A minibinder against a Novosphingobium dehydratase

The binder covered a patch of β-strands and an adjoining loop on a dehydratase from Novosphingobium. The strands presented mostly nonpolar side chains and an arginine, while the loop was largely polar. All structures and binding effects here were computed rather than measured, and may be mistaken.

Target: MAGKYFDQWQVGDRIAHEIRRTVTETDNLLFTVMTHNPQPLHIDAEAAKASEFGQILVNGTFTFALMIGLSVGETTLGTLVANLGYDKLVMPAPVFIGDTMRATSEVVELRASNSRPNAGVVTFRHELINQRDEVVCRCLRSAMLMKTPLKTDTVPVGP

Starting binder: GSDDDFDEDSPESLRLIRQFADADGVDAEDLRDAAIAVRFGGSGLNDEALVRFILKFFSEAEVKKLKKFFAAKGNKRLVSVLSRVLEEIAKQ

Folding the sequences together gives this model.
């Protein structure tokens, strides 16, 4: 359990997530088949060779899923009330099989609520970055998070 | 019902949110966030689980305003769920 409560975040907080992940051929093929996005660049090596990339281009939606997955354990795991949405998703650079990914998260906005005493909204900027320090994916994620329980809420209620 | 678009940014949704919100209580931003969370964050929950989710995280004031909002949107399921939440709050 490594997520944080709303009240534990400050605007400007930045996490370089610890887990790195090398993208494999199996990752891209399985994701592409499972999600039925069979653009030739992702699945046809001959078409990819002929392209401006010269090799299989990893499915951009896989890289989005990976970016979020690498960030969850240190942001919202166990503290999430609801995802409120994603904005401004971009893939500024291509991803290829063999690339090694790391993720970062930065808090860009906090919204407290007077009417909702036990939750608040955090907006994260997430980035996925390859071994060449290029940003390959970026988005904003708005998450409604629990606040830390009050001290009296932790008193055990026994039989 | 006649609401074919629960887009929180649609002109109708924003108008209704502003209509039911109040600056010193459940403001427009809080009501919008609550509506999204109840409509989409609880997606996949059966009615009983959704009642418990709403009871846990949302205030009575928010629930009352959400009921008005979803009634105006014609969402009969959420109106029923929110009514049950208010009944449970009244028992406490």
């Amino acid at each position: 359990m490594a997520g944080k409560y709303f009240d534990q975040w400050q605007v400007g907080d930045r996490i370089a997530h610890e887990i790195r992940r090398t993208v494999t051929e199996t990752d891209n093929l399985l994701f592409t088949v499972m999600t039925h996005n069979p653009q030739p660049l992702h699945i046809d090596a001959e078409a990819a060779k002929a392209s401006e990339f010269g090799q299989i281009l990893v499915n951009g939606t896989f890289t989005f899923a990976l970016m979020i997955g690498l960030s969850v354990g240190e942001t919202t795991l166990g503290t999430l009330v609801a995802n409120l949405g994603y904005d401004k998703l971009v893939m500024p650079a291509p991803v290829f099989i063999g690339d090694t990914m790391r993720a970062t998260s930065e808090v860009v906005e906090l919204r407290a609520s007077n009417s909702r005493p036990n939750a608040g909204v955090v907006t994260f900027r997430h980035e996925l970055i390859n071994q060449r320090d290029e940003v390959v994916c970026r988005c904003l994620r708005s998450a409604m998070l629990m606040k830390t329980p009050l001290k009296t809420d932790t008193v055990p209620v026994g039989p | 019902g006649s609401d074919d678009d629960f887009d929180e940014d649609s002109p109708e949704s924003l108008r209704l949110i502003r209509q039911f919100a109040d600056a010193d209580g459940v403001d427009a931003e809080d009501l919008r966030d609550a509506a999204i969370a109840v409509r989409f964050g609880g997606s996949g929950l059966n009615d009983e689980a959704l009642v418990r989710f709403i009871l846990k995280f949302f205030s009575e004031a928010e629930v009352k305003k959400l009921k008005k909002f979803f009634a105006a949107k014609g969402n009969k399921r959420l109106v029923s769920v929110l009514s049950r939440v208010l009944e449970e709050i009244a028992k406490q």

The patch included target strand residues V81, L84, R111, M144 and M146, and loop residues S113, S115, R116 and N118. Each mutant was compared with the parent, meaning the best design up to that point. Substitutions always refer to the binder.

1. V26L+D33A+A34L, when placed in the parent, shifted predicted binding very unfavorably. In the parent, loop residue V26 lay against target S115, while in helix 2, D33 formed a salt bridge with target R111 and A34 grazed R116. The mutant could not be placed reliably. Losing the charge pair and crowding the interface with leucines were both plausible causes.

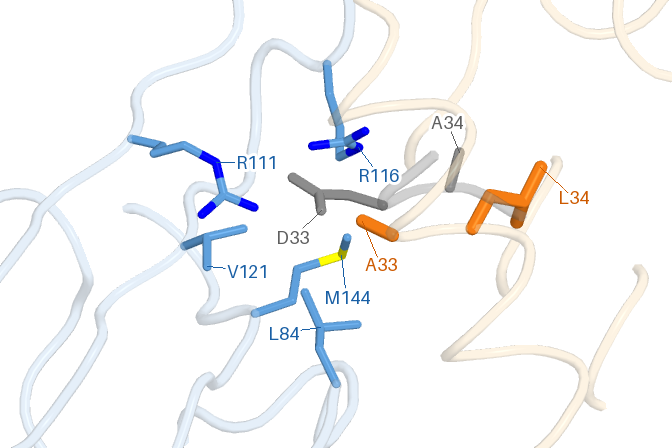
D33A+A34L overlaid on the parent's pose near target L84, R111 and R116, with old side chains gray, new ones orange and target residues blue. In every panel, a dashed line is a polar contact in that particular model; the description keeps to bonds found in a majority of the models.

2. For D30Q+I36W+E62W, predicted affinity fell sharply. D30 in helix 2 had hydrogen-bonded to target S113, S115 and R116, and I36 had rested on target L84. E62 in helix 4 had formed a salt bridge with target R116. No dependable pose emerged, possibly because two acids were removed from beside an arginine-bearing loop.

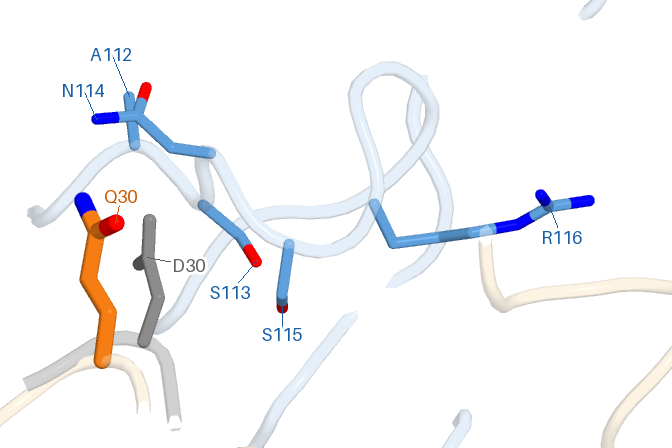
D30Q beside target S113, S115 and R116.

3. Next to the parent, D30S+A34S+E62F was predicted to bind far worse, and its placement was uncertain. The same two acids were lost. Serine can form hydrogen bonds but is shorter than aspartate and uncharged, and phenylalanine cannot make a salt bridge to target R116.

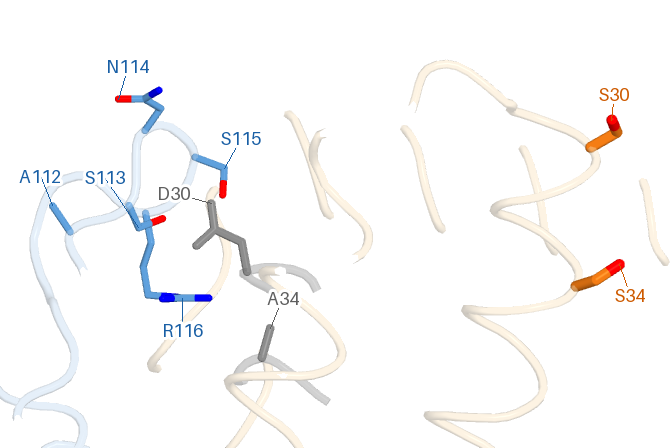
D30S+A34S overlaid on the parent's pose near target S113, S115 and R116.

4. K56E+F57N+E60D produced looser predicted binding. In helix 3, K56 had made a backbone hydrogen bond to target N118, and F57 had covered target V81 and M146. E60 had no stable contact. The mutant's pose was unresolved, but a small polar asparagine would be expected to cover that nonpolar pair poorly.

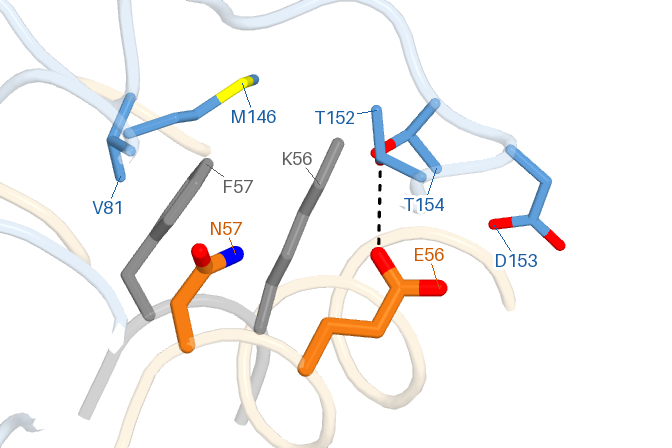
K56E+F57N with target V81, M146 and T152 to T154.

5. F40E+K56E was built from the parent and was predicted to be the stronger binder. E40 in helix 2 brushed target N83, where F40 had made no lasting contact, and E56 lost the bond to target N118. These contacts did not explain the gain, although added negative charge may have suited the site's arginines. The result also cast suspicion on F57N in mutant 4. This mutant became the parent.

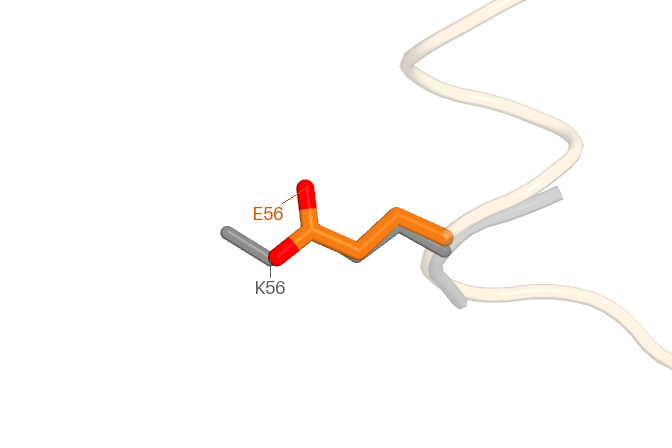
K56E, with no target residue close enough to draw.

6. E29Q+G41L+S59D shifted predicted binding favorably. Q29 in helix 2 stayed against target R111, giving up a salt bridge but also a likely repulsion from target E109. L41 reached target V81, which glycine had not, while binder F53 lost contact with it. Loop residue D59 formed a backbone-to-backbone hydrogen bond with target S115, which S59 had only grazed in the parent. Binder D30 also gained a salt bridge to target R116. No single substitution could be credited, and all three were carried forward.

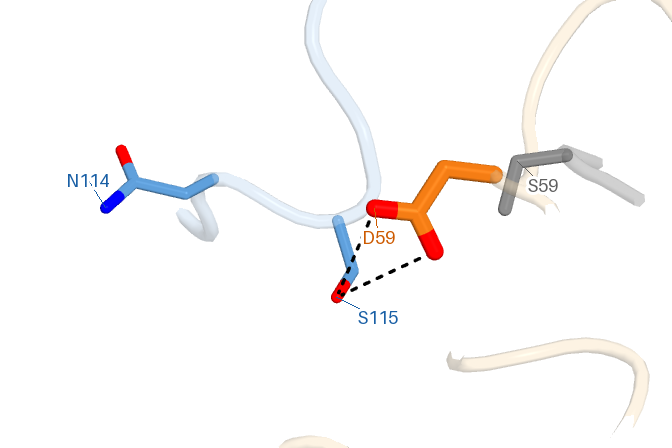
S59D beside target N114 and S115.

7. For G1S+L14K, predicted affinity stayed about level. Neither the N-terminal residue nor position 14 in helix 1 engaged the target before or after, and the parent was retained.

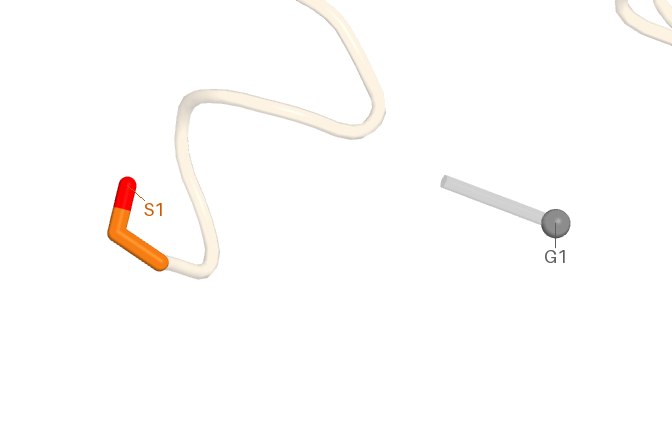
G1S, with the parent overlaid on the mutant's pose and no target residue close enough to draw.

8. Next to the parent, E56D+F58L was predicted to bind much worse. In this parent, the E56 backbone again bonded to target N118, and loop residue F58 lay against target R116. No trustworthy pose was obtained. Leucine lacks the flat ring that can stack with an arginine, while aspartate is less favorable in a helix, so either could have contributed.

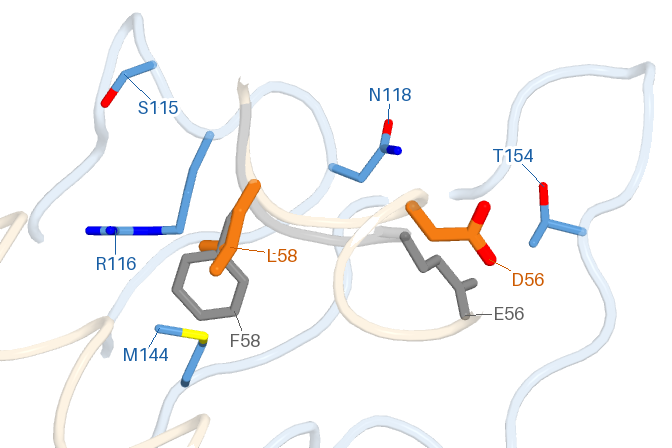
E56D+F58L near target S115, R116, N118 and M144.

9. Q29W+E62T produced far looser predicted binding. W29 kept the contact with target R111, but T62 lost the salt bridge to target R116 and only skimmed S115. Binder D33 gained a bridge to R116 and F58 reached target M144, evidently without compensating. The short, neutral threonine was the likelier cause, though it was not tested alone.

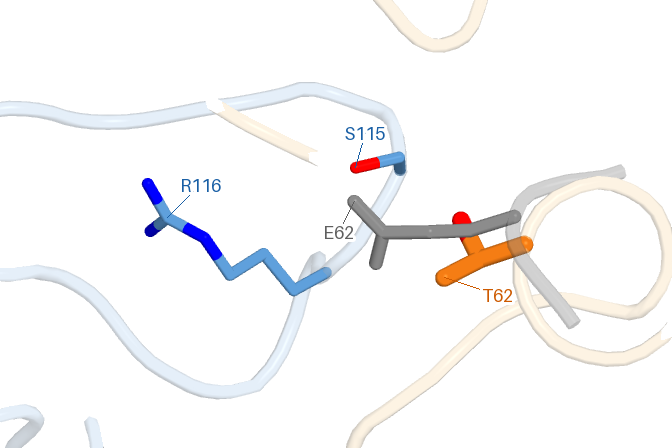
E62T beside target S115 and R116.

10. F57E+E62Y, built from the parent, was predicted to be much the weaker binder. F57 had sat among target V81, N118, A119 and M146, a mostly nonpolar setting ill suited to a carboxylate. Tyrosine at 62 removed a charge partner of target R116. The model settled on no convincing arrangement.

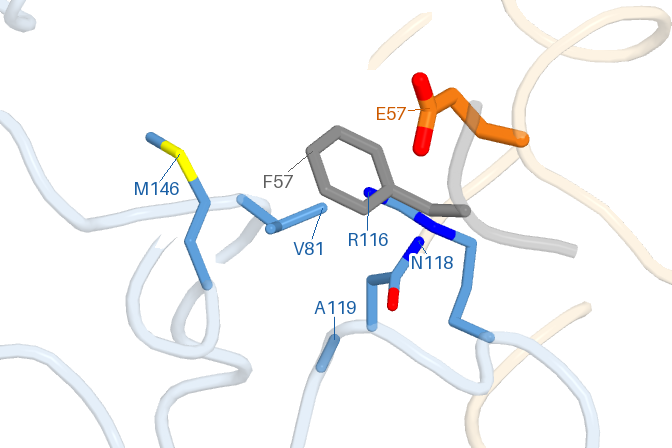
F57E among target V81, N118, A119 and M146.

11. R18A+V85A left predicted binding roughly where it was. These positions, in helices 1 and 5, had no persistent target contact with either set of side chains. The substitutions were not kept.

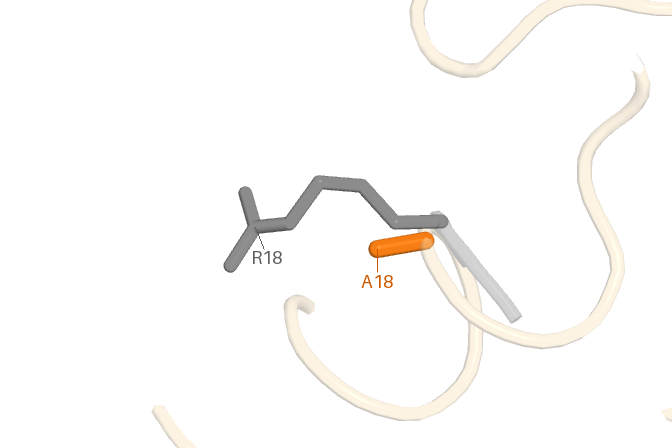
R18A, with no target residue close enough to draw.

12. For D33Q+A37L, predicted affinity dropped steeply. D33 had touched target L84 and V121 while pairing with R111, and A37, one helical turn along, had fitted against target M144. The mutant could not be positioned with confidence. Glutamine removed the charge, and leucine may have been too large for the space.

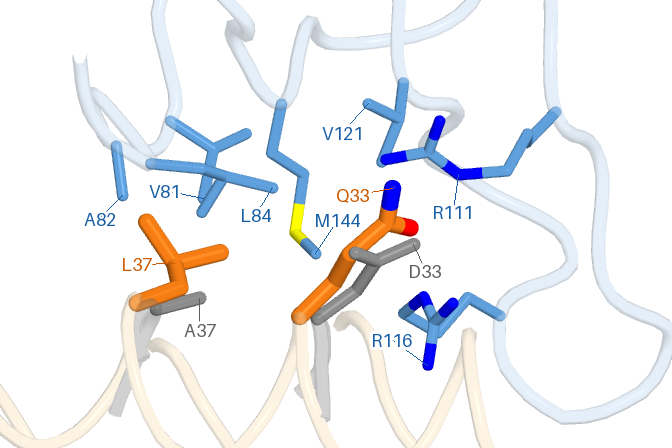
D33Q+A37L overlaid on the parent's pose near target L84, R111, V121 and M144.

13. Next to the parent, A37I+F58E+D59T was predicted to bind far worse, with no reliable pose. It added bulk opposite target M144, removed the ring beside R116 and altered the residue whose backbone bonded to S115. An acid near R116 was apparently not enough to offset these changes.

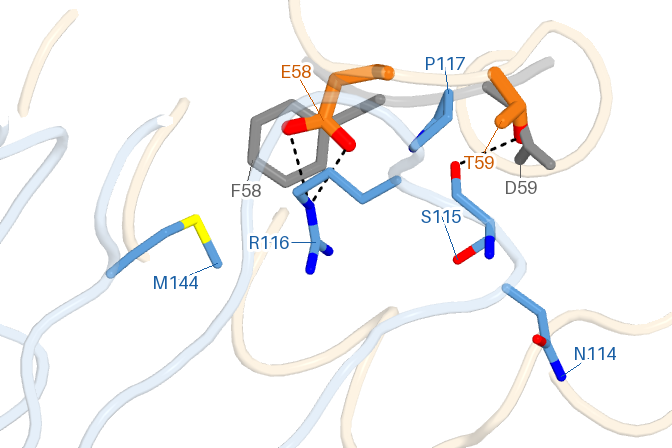
F58E+D59T near target S115, R116 and M144.

14. E56Q+F58Y+E62K produced much looser predicted binding and an uncertain pose. Glutamine could in principle preserve the backbone bond to target N118, and tyrosine kept an aromatic ring. Lysine, however, put a positive charge where E62 had paired with target R116, making repulsion a reasonable explanation.

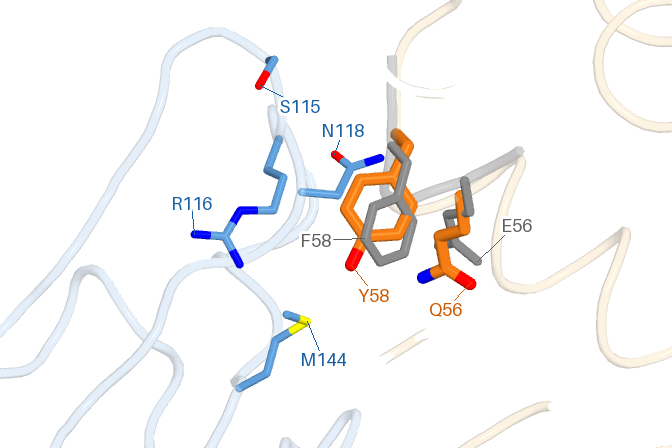
E56Q+F58Y near target S115, R116, N118 and M144.

15. E56Q+F57K+F58P was predicted to be a far weaker binder than the parent. Both phenylalanines were lost, one from target V81 and M146 and the other from R116. No pose could be assigned with confidence. Lysine would bring charge to a nonpolar surface, and proline might distort the loop after helix 3.

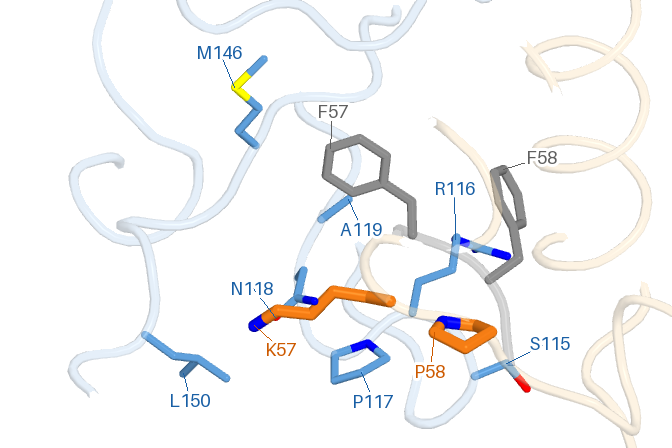
F57K+F58P overlaid on the parent's pose near target R116, N118, A119 and M146.

16. S2D+A28E+F53H shifted predicted binding favorably. None of these positions, near the N-terminus and in helices 2 and 3, held a stable target contact before or after, although binder F58 gained one with target M144. The cause was unclear, but added negative charge or a subtle repositioning may have helped. This mutant became the parent.

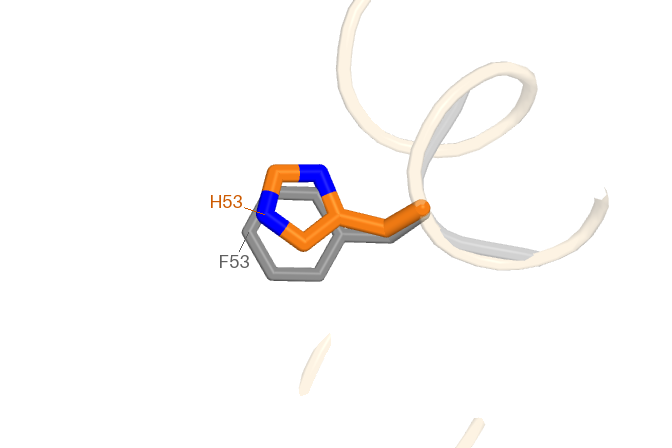
F53H, with no target residue close enough to draw.

17. For D33L+F57L+E62R, predicted affinity fell greatly, and the pose was indeterminate. D33 had bridged target R111 and R116, and E62 had bridged R116. The mutant removed both acids and set an arginine opposite R116. Leucine at 57 remained nonpolar but offered less surface to target V81 and M146.

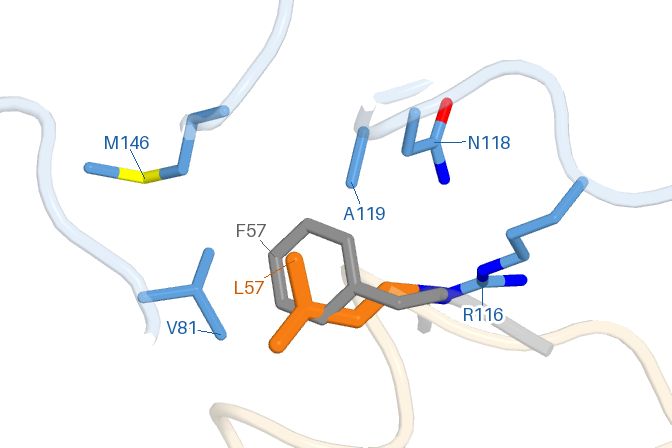
F57L among target V81, N118, A119 and M146.

The best design overall was mutant 16, carrying S2D+A28E+E29Q+F40E+G41L+F53H+K56E+S59D. It was predicted to bind far better than the starting binder, through a confidently modelled interface.

Final binder: GDDDDFDEDSPESLRLIRQFADADGVDEQDLRDAAIAVRELGSGLNDEALVRHILEFFDEAEVKKLKKFFAAKGNKRLVSVLSRVLEEIAKQ

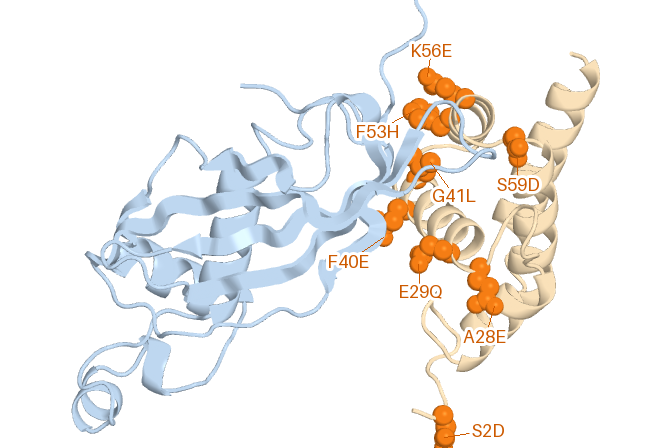
The final complex, with the target pale blue, the binder pale orange and side chains that differ from the start as orange spheres.

The predictions favored acids facing the target's arginines: binder D33 paired with R111 and R116, and D30 and E62 with R116. They also favored nonpolar cover for the strands, with binder F57 against target V81, A119 and M146, F58 against R116 and M144, I36 against L84, L41 against V81, and a small A37 against M144. Hydrogen bonds held the target loop, from binder D30 to S113, D59 to S115 and the E56 backbone to N118.

The predictions argued against neutralizing or reversing the acids at 30, 33 and 62, replacing either phenylalanine at 57 and 58, or enlarging A37. Every mutant that did so was predicted to bind worse, though each carried several substitutions, so individual roles remained inferences. All three favorable steps left those residues intact and made the binder more negative overall.